Client: How can a small binder grip a site where oily and aromatic side chains sit among threonines, a glutamine and an aspartate? That is the problem posed by this divergent polysaccharide deacetylase family protein from Rhodovulum sulfidophilum.

The target is: PPGAPLLSLVLIDIGAEGLDRQTLLTFPFPVTFVLDPAAPDAEAAMAAYREAGYEVAVLGRGLADLAPEAAAARLGAALDRIDGSIALVTPEEGGFEGDRDLTGPVLGLLEASGHGLVTADKGLNDALRAAEQAGLREAGIFQTLDDAGQDAETIQRMLNRAVLEARQTGHAVIVGHSHPETVTAIYAWALLSGPADAVLAPLSAVLRQSRP

The starting minibinder, of 68 residues, is: MSEKEKRVKEILEKALDALENPPDKEEVVFEALKEASEILMESKDGDSDEYNELKYYFIQLLEALIRR

Computed backbone of the complex, before any changes:
């Protein structure tokens, strides 16, 4: 229903280190898959996820390690390679977001391509503020499920907290990785607890809320 | 047992049988898990004890698939 709180599950596809794509394609609810543009199978993964009805985003890591011209070139190539994607996802605090020399070029590329920005940094994250001021669609990541050794019970509690966040603010974006344990915990949560009155929604639905 | 419960149980039993016969049955397992999860996700208030047992069965099968 219109106005329902939105919960968006976003999974970074870690390739061979994680759960196989065939199993990932079994989710009976929207999931947005984040693809590493450097992965050898990135284009095939994009095609498979999109054909199955899932949205795709581009992983933004390591941009702050590069000079601004090199970061812009790398990002431009990544956006071209994963051209069916809807957003850049920067899952780690302290990425390009704290570097003013990178923020302008990155946002310029996203504006030109029509991509949104989804980022871990909240509060003092200059990139989110700059994206909002530039009229880009944007969202902050509420929590990352599996960045500190969380067990399945903890992951399920984090998902329940994300439902509460969505109720309070209108939406929550939750990021995880395609670890078998993370995926199993998400399934268990969805079946045993579920999102209550929040709606599991594709990432684009959350991004549209930032610019109605 | 309700019709939905019977259907889910049938699907999960097919998935278990297929897990015991890889790789010839791999696609059957994934299709069964997708169909079962769709049905199980439709339930909300008033799930029976039997239906909740089928959710745990699903989770156990998923864990078995992952460990292969």
């Amino acid at each position: 229903p219109p106005g329902a709180p939105l919960l968006s599950l976003v999974l970074i596809d870690i390739g061979a280190e994680g759960l196989d794509r065939q199993t990932l394609l079994t989710f009976p609810f929207p999931v947005t898959f984040v693809l590493d543009p450097a992965a050898p199978d990135a284009e095939a993964a994009m095609a498979a996820y999109r054909e199955a009805g899932y949205e795709v985003a581009v992983l933004g890591r390591g941009l702050a390690d590069l000079a601004p011209e090199a970061a812009a070139a790398r990002l431009g190539a990544a956006l071209d390679r994963i051209d069916g994607s809807i957003a850049l996802v920067t899952p780690e605090e302290g990425g390009f977001e704290g570097d003013r020399d990178l923020t302008g070029p990155v946002l310029g590329l996203l504006e030109a391509s029509g991509h949104g920005l989804v980022t871990a940094d909240k509060g003092l994250n200059d990139a989110l503020r700059a994206a909002e001021q530039a009229g880009l669609r944007e969202a902050g990541i509420f929590q990352t499920l599996d960045d500190a050794g969380q067990d399945a019970e903890t992951i399920q509690r984090m998902l329940n907290r994300a439902v509460l966040e969505a109720r309070q603010t209108g939406h929550a974006v939750i990021v995880g990785h395609s670890h078998p344990e993370t995926v199993t915990a998400i399934y268990a949560w969805a079946l045993l607890s579920g999102p209550a009155d929040a709606v599991l929604a594709p990432l684009s639905a959350v991004l549209r809320q930032s610019r109605p | 047992m309700s019709e939905k419960e019977k259907r889910v149980k049938e699907i999960l039993e097919k998935a278990l049988d297929a897990l015991e016969n890889p790789p010839d049955k791999e696609e059957v397992v994934f299709e069964a898990l997708k169909e079962a999860s769709e049905i199980l996700m439709e339930s909300k208030d008033g799930d029976s004890d039997e239906y909740n047992e089928l959710k745990y069965y699903f989770i156990q099968l998923l864990e078995a698939l992952i460990r292969r």

Consultant: The structures are modeled, so every binding effect is a prediction, not a measurement. Binder helices 2 and 3 face the site. Each round alters the best design so far, the template.

Client: Is L62->E expected to enhance or reduce affinity?

Consultant: It is expected to reduce it sharply. L62, on helix 3, rests against target Y187, and with glutamate no reliable binding arrangement emerges. Burying a charge beside that ring is probably costly.

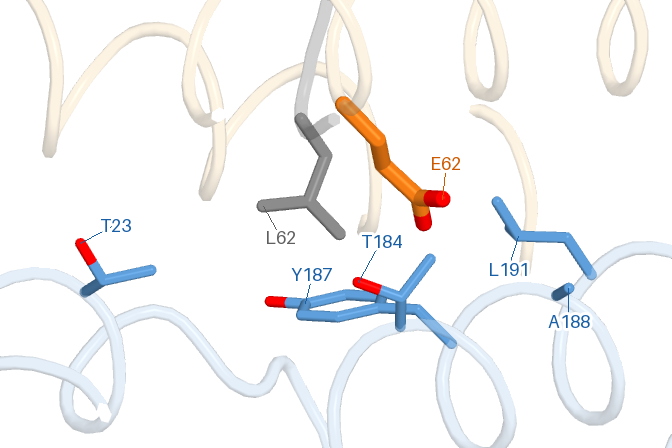
L62->E is overlaid on the template's pose near target Y187, with the old side chain gray, the new one orange and target residues blue. These views use one predicted model apiece and draw its polar contacts as dashes; the description keeps to bonds found in a majority of the models.

Client: True or false: Y56->A would outperform the template.

Consultant: False, it is predicted to do far worse. Y56, on helix 3, touches target L192. Alanine loses that contact, as do binder K55 and I59, suggesting that the ring steadies the neighboring packing.

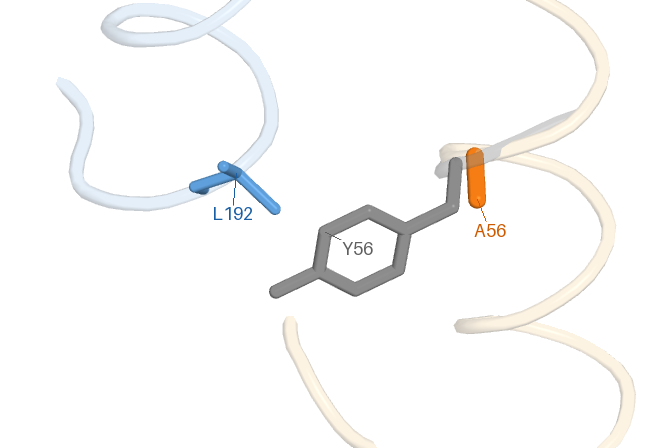
Y56->A is shown beside target L192.

Client: Is binding gained or reduced with E38->D/E63->D?

Consultant: Greatly reduced, in the prediction. Binder E38 meets target P28, and binder E63 meets target T184. Aspartate keeps the charge, yet the docking becomes uncertain. Shorter reach or weaker helix formation could be responsible, at either position.

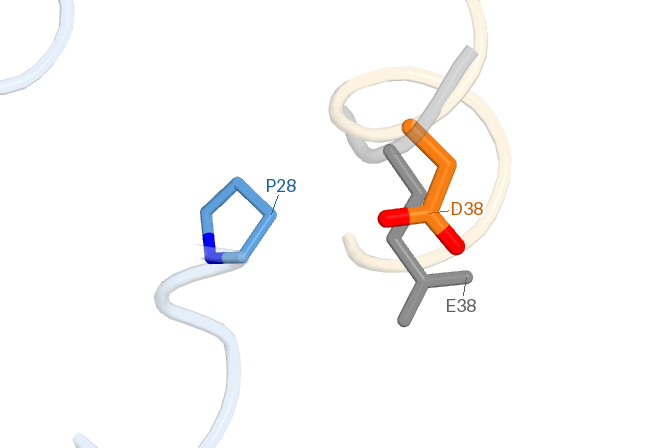
E38->D is overlaid on the template's pose near target P28.

Client: Should S37->T raise or lower affinity?

Consultant: It is expected to lower it greatly. S37, on helix 2, lies against target P28. Threonine adds only a methyl group but leaves no dependable complex, so the contacts offer no explanation.

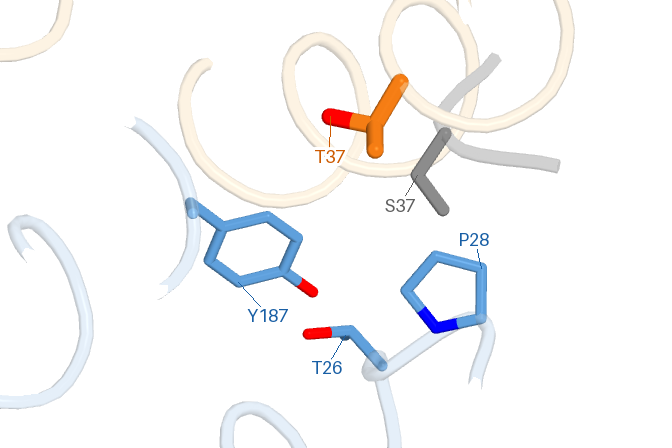
S37->T is shown with target T26, P28 and Y187.

Client: True or false: E26->R/L62->I/L65->A would beat the template.

Consultant: False, predicted binding is far weaker. Binder E26 and L65 only graze target Q22 and T23 respectively, while L62 meets target Y187. The variant cannot be placed reliably, and no single substitution can be blamed.

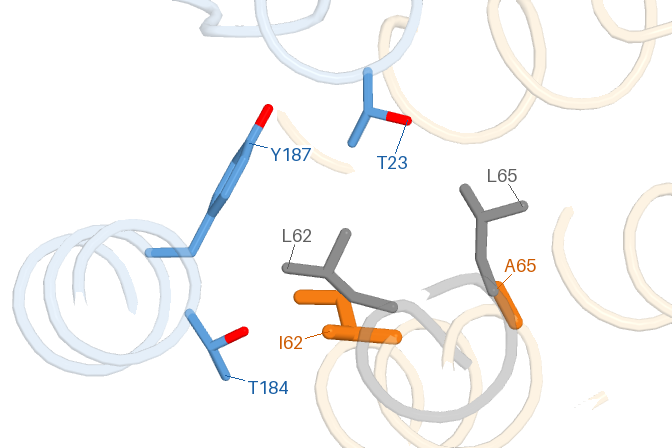
L62->I/L65->A is overlaid on the template's pose near target T23, T184 and Y187.

Client: Does K55->W gain or lose binding?

Consultant: It is predicted to lose a great deal. K55, on helix 3, lies along target L191 and L192 and hydrogen-bonds to the L191 backbone. Tryptophan leaves the docking unresolved, perhaps because a rigid ring cannot reproduce that arrangement.

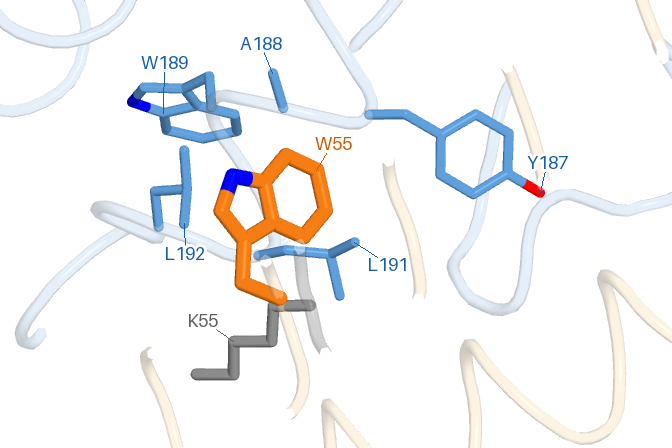
K55->W is overlaid on the template's pose near target L191 and L192.

Client: Is F30->I expected to be affinity-enhancing or affinity-reducing?

Consultant: Expected to be enhancing, and it becomes the template. F30, on helix 2, touches target Q22 and T23, while isoleucine keeps only Q22. Binder S37 gains target Y187, although binder K34 loses its hydrogen bond to the target F27 backbone and binder E26 nears the like-charged target D20. The smaller side chain may let the helix settle differently.

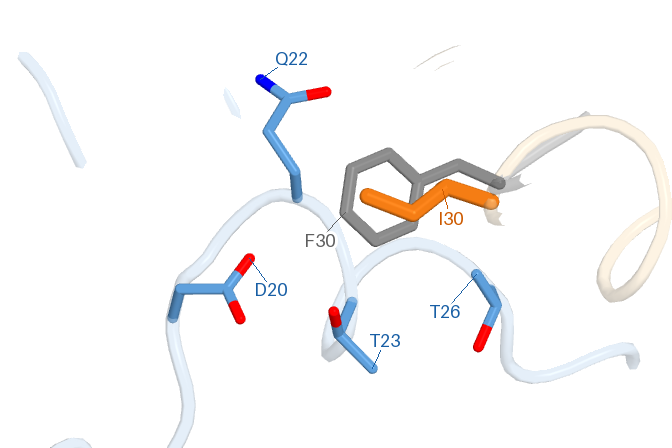
F30->I is shown with target D20, Q22 and T23.

Client: True or false: K34->I/S37->F/I59->T would outperform this template.

Consultant: False, it is predicted to fall far short. Binder K34 and S37 hydrogen-bond to the backbone of target L25 and T26 respectively, and binder I59 covers target A188 and L192. The variant has no trustworthy placement. Losing those donors or making position 59 polar could each contribute.

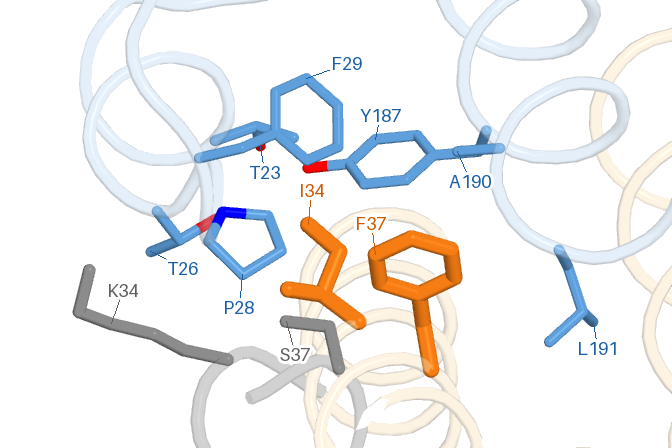
K34->I/S37->F is shown with target T26, P28 and Y187.

Client: Is binding gained or reduced with K44->E?

Consultant: Neither, predicted binding is about unchanged, and the template stays. This loop position has no lasting target contact with either charge.

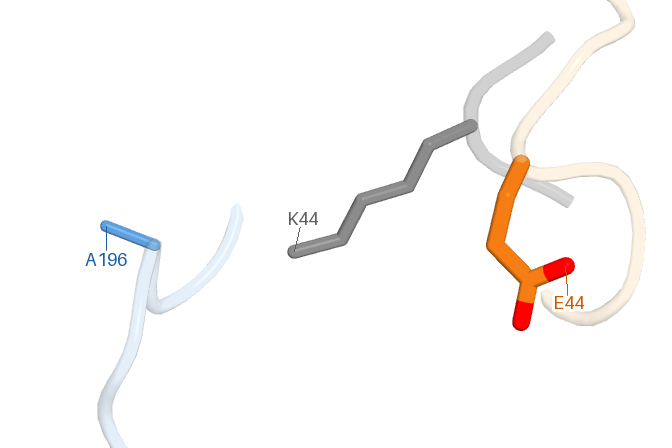
K44->E is shown with target A196.

Client: Would S37->F/L40->I enhance or reduce affinity?

Consultant: A large reduction is expected. F37 spreads across target P28, F29, Y187, A190 and L191, and I40 sits against L191, which leucine only brushes. But serine's hydrogen bond goes, and binder M41 loses target P28, F29 and A190. The ring seems to displace a useful neighbor.

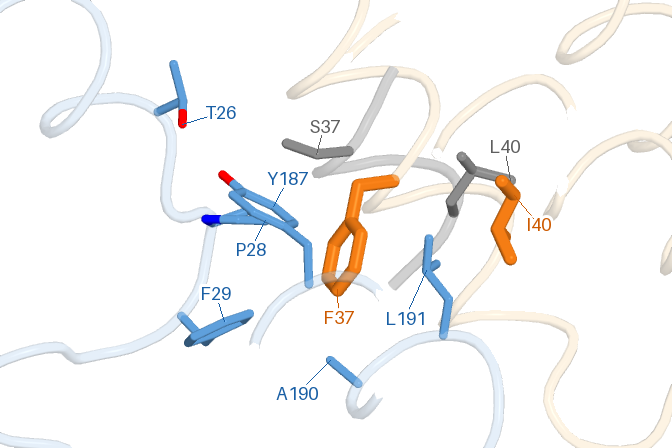
S37->F/L40->I is shown with target P28, F29, A190 and L191.

Client: True or false: S37->T would beat the template now that it carries I30.

Consultant: False, it is again predicted to be far worse. Serine here bonds to the target T26 backbone and touches P28 and Y187, while threonine gives no convincing complex.

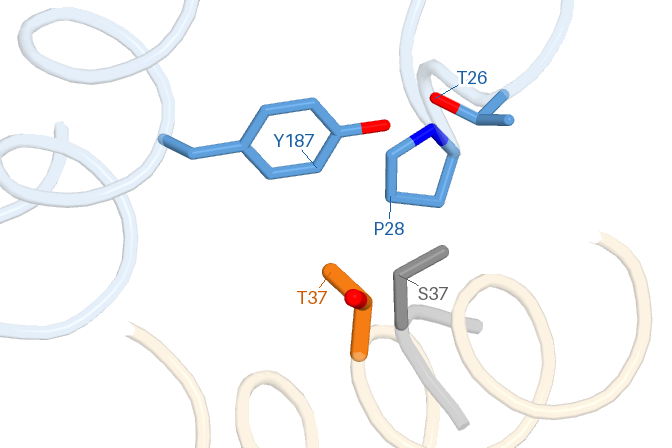
S37->T is shown near target T26, P28 and Y187.

Client: Is binding gained or lost with L62->F?

Consultant: Gained, by prediction, and F62 joins the template. Leucine reaches only target Y187, whereas phenylalanine adds T23, V183 and T184. The larger nonpolar ring probably fills space that leucine leaves open.

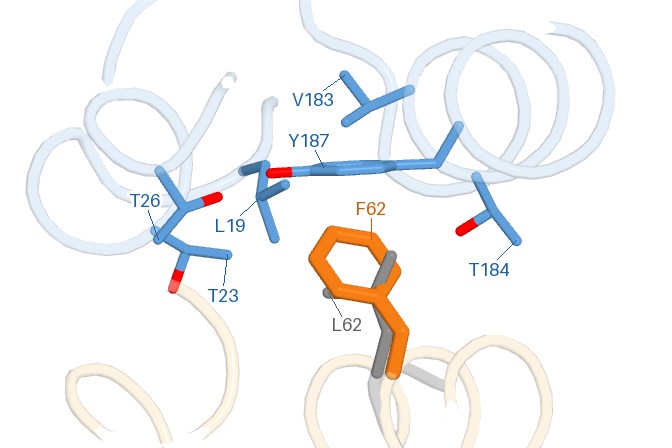
L62->F is shown among target T23, V183, T184 and Y187.

Client: Is L16->K expected to strengthen or weaken binding?

Consultant: It is expected to weaken it severely. Neither side chain, on helix 1, keeps contact with the target, so the interface does not explain this. Lysine might disturb the binder's own fold.

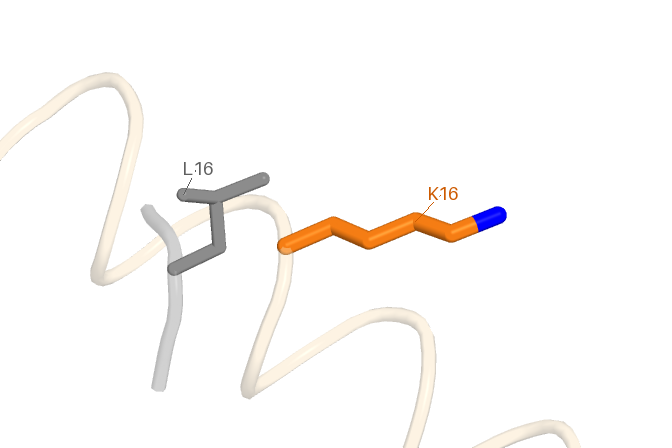
L16->K is shown with the old binder overlaid on the new pose.

Client: True or false: E38->K/M41->W would outperform the template.

Consultant: True, as modeled, and both carry forward. On helix 2, W41 keeps methionine's contacts with target P28, F29 and A190, gives up L191 and reaches P195 and L200. K38 only skims target P28, and binder K34 loses its bond to target L25. The indole's broad surface plausibly helps, but this round does not separate the substitutions.

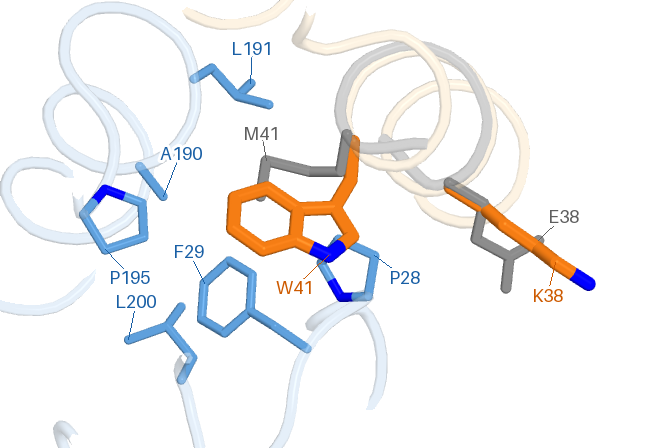
E38->K/M41->W is shown with target P28, F29, P195 and L200.

Client: Is binding gained or reduced with D24->G/S37->V/I59->L?

Consultant: A gain is predicted, and all three enter the template. V37 trades serine's hydrogen bond for contact with target L191. L59 keeps target A188 and L192 and adds Y187 and L191. Binder L40 loses L191, and loop position 24 stays off the interface. Better nonpolar packing is a reasonable inference, though no substitution is isolated.

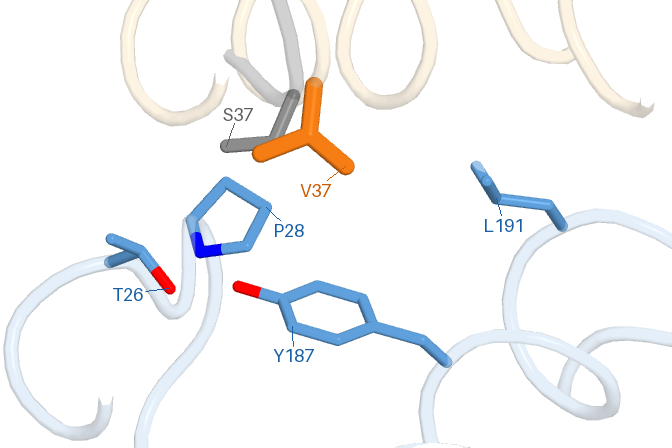
S37->V is shown with target P28, Y187 and L191.

Client: Should I11->Y enhance or reduce affinity?

Consultant: It is expected to do neither, so the template stands. Neither residue, on helix 1, engages the target steadily. Binder K55 loses contact with target L192 at no evident cost.

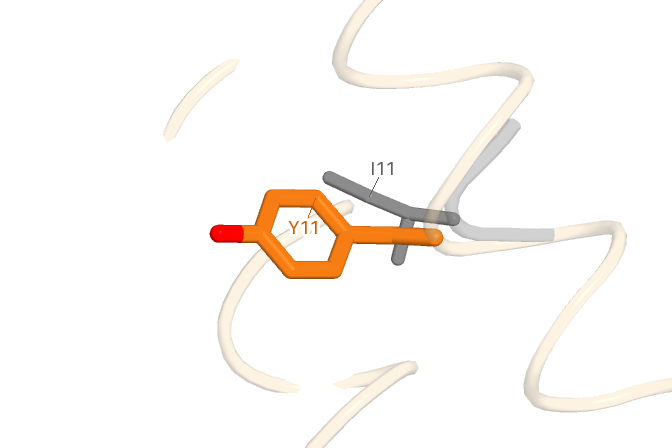
I11->Y is shown with no target residue nearby.

Client: True or false: W41->Q/L65->S would beat the template.

Consultant: False, computed binding is far poorer, with no reliable docking. Glutamine probably suits the oily patch around target F29 and L200 poorly. Binder L65 only grazes target T23, but its replacement may matter too.

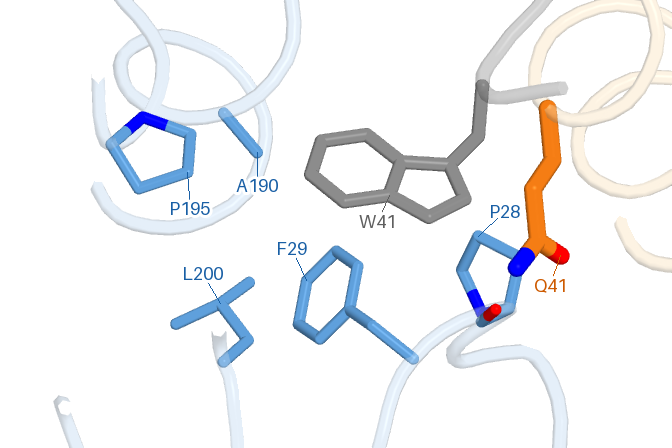
W41->Q is overlaid on the template's pose near target F29, P195 and L200.

Client: Which design comes out best overall?

Consultant: The one carrying D24->G/F30->I/S37->V/E38->K/M41->W/I59->L/L62->F, predicted to bind far better than the start, with a confidently modeled interface: MSEKEKRVKEILEKALDALENPPGKEEVVIEALKEAVKILWESKDGDSDEYNELKYYFLQLFEALIRR

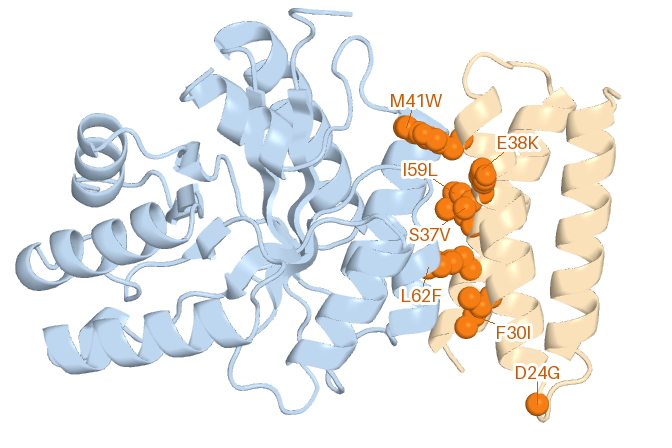
The final complex shows the target in pale blue, the binder in pale orange and the substituted side chains as orange spheres.

Client: So what does this target want from a binder?

Consultant: The predictions favor nonpolar coverage from two helices. Aromatics suit binder position 41, against target P28, F29 and L200, and position 62, against target V183, T184 and Y187. Binder V37, F58 and L59 cover target Y187 and L191, while Y56 holds target L192. Isoleucine serves at 30 and 66, although 66, like 58, is never varied. Binder K34 and K55 both hydrogen-bond to the target backbone in the final model.

The predictions disfavor glutamate at 62, alanine at 56, tryptophan at 55, paired aspartates at 38 and 63, and lysine at 16, away from the interface. Position 37 needs particular care: both variants with phenylalanine fare badly, as does threonine, while the similarly shaped but nonpolar valine is accommodated alongside other substitutions.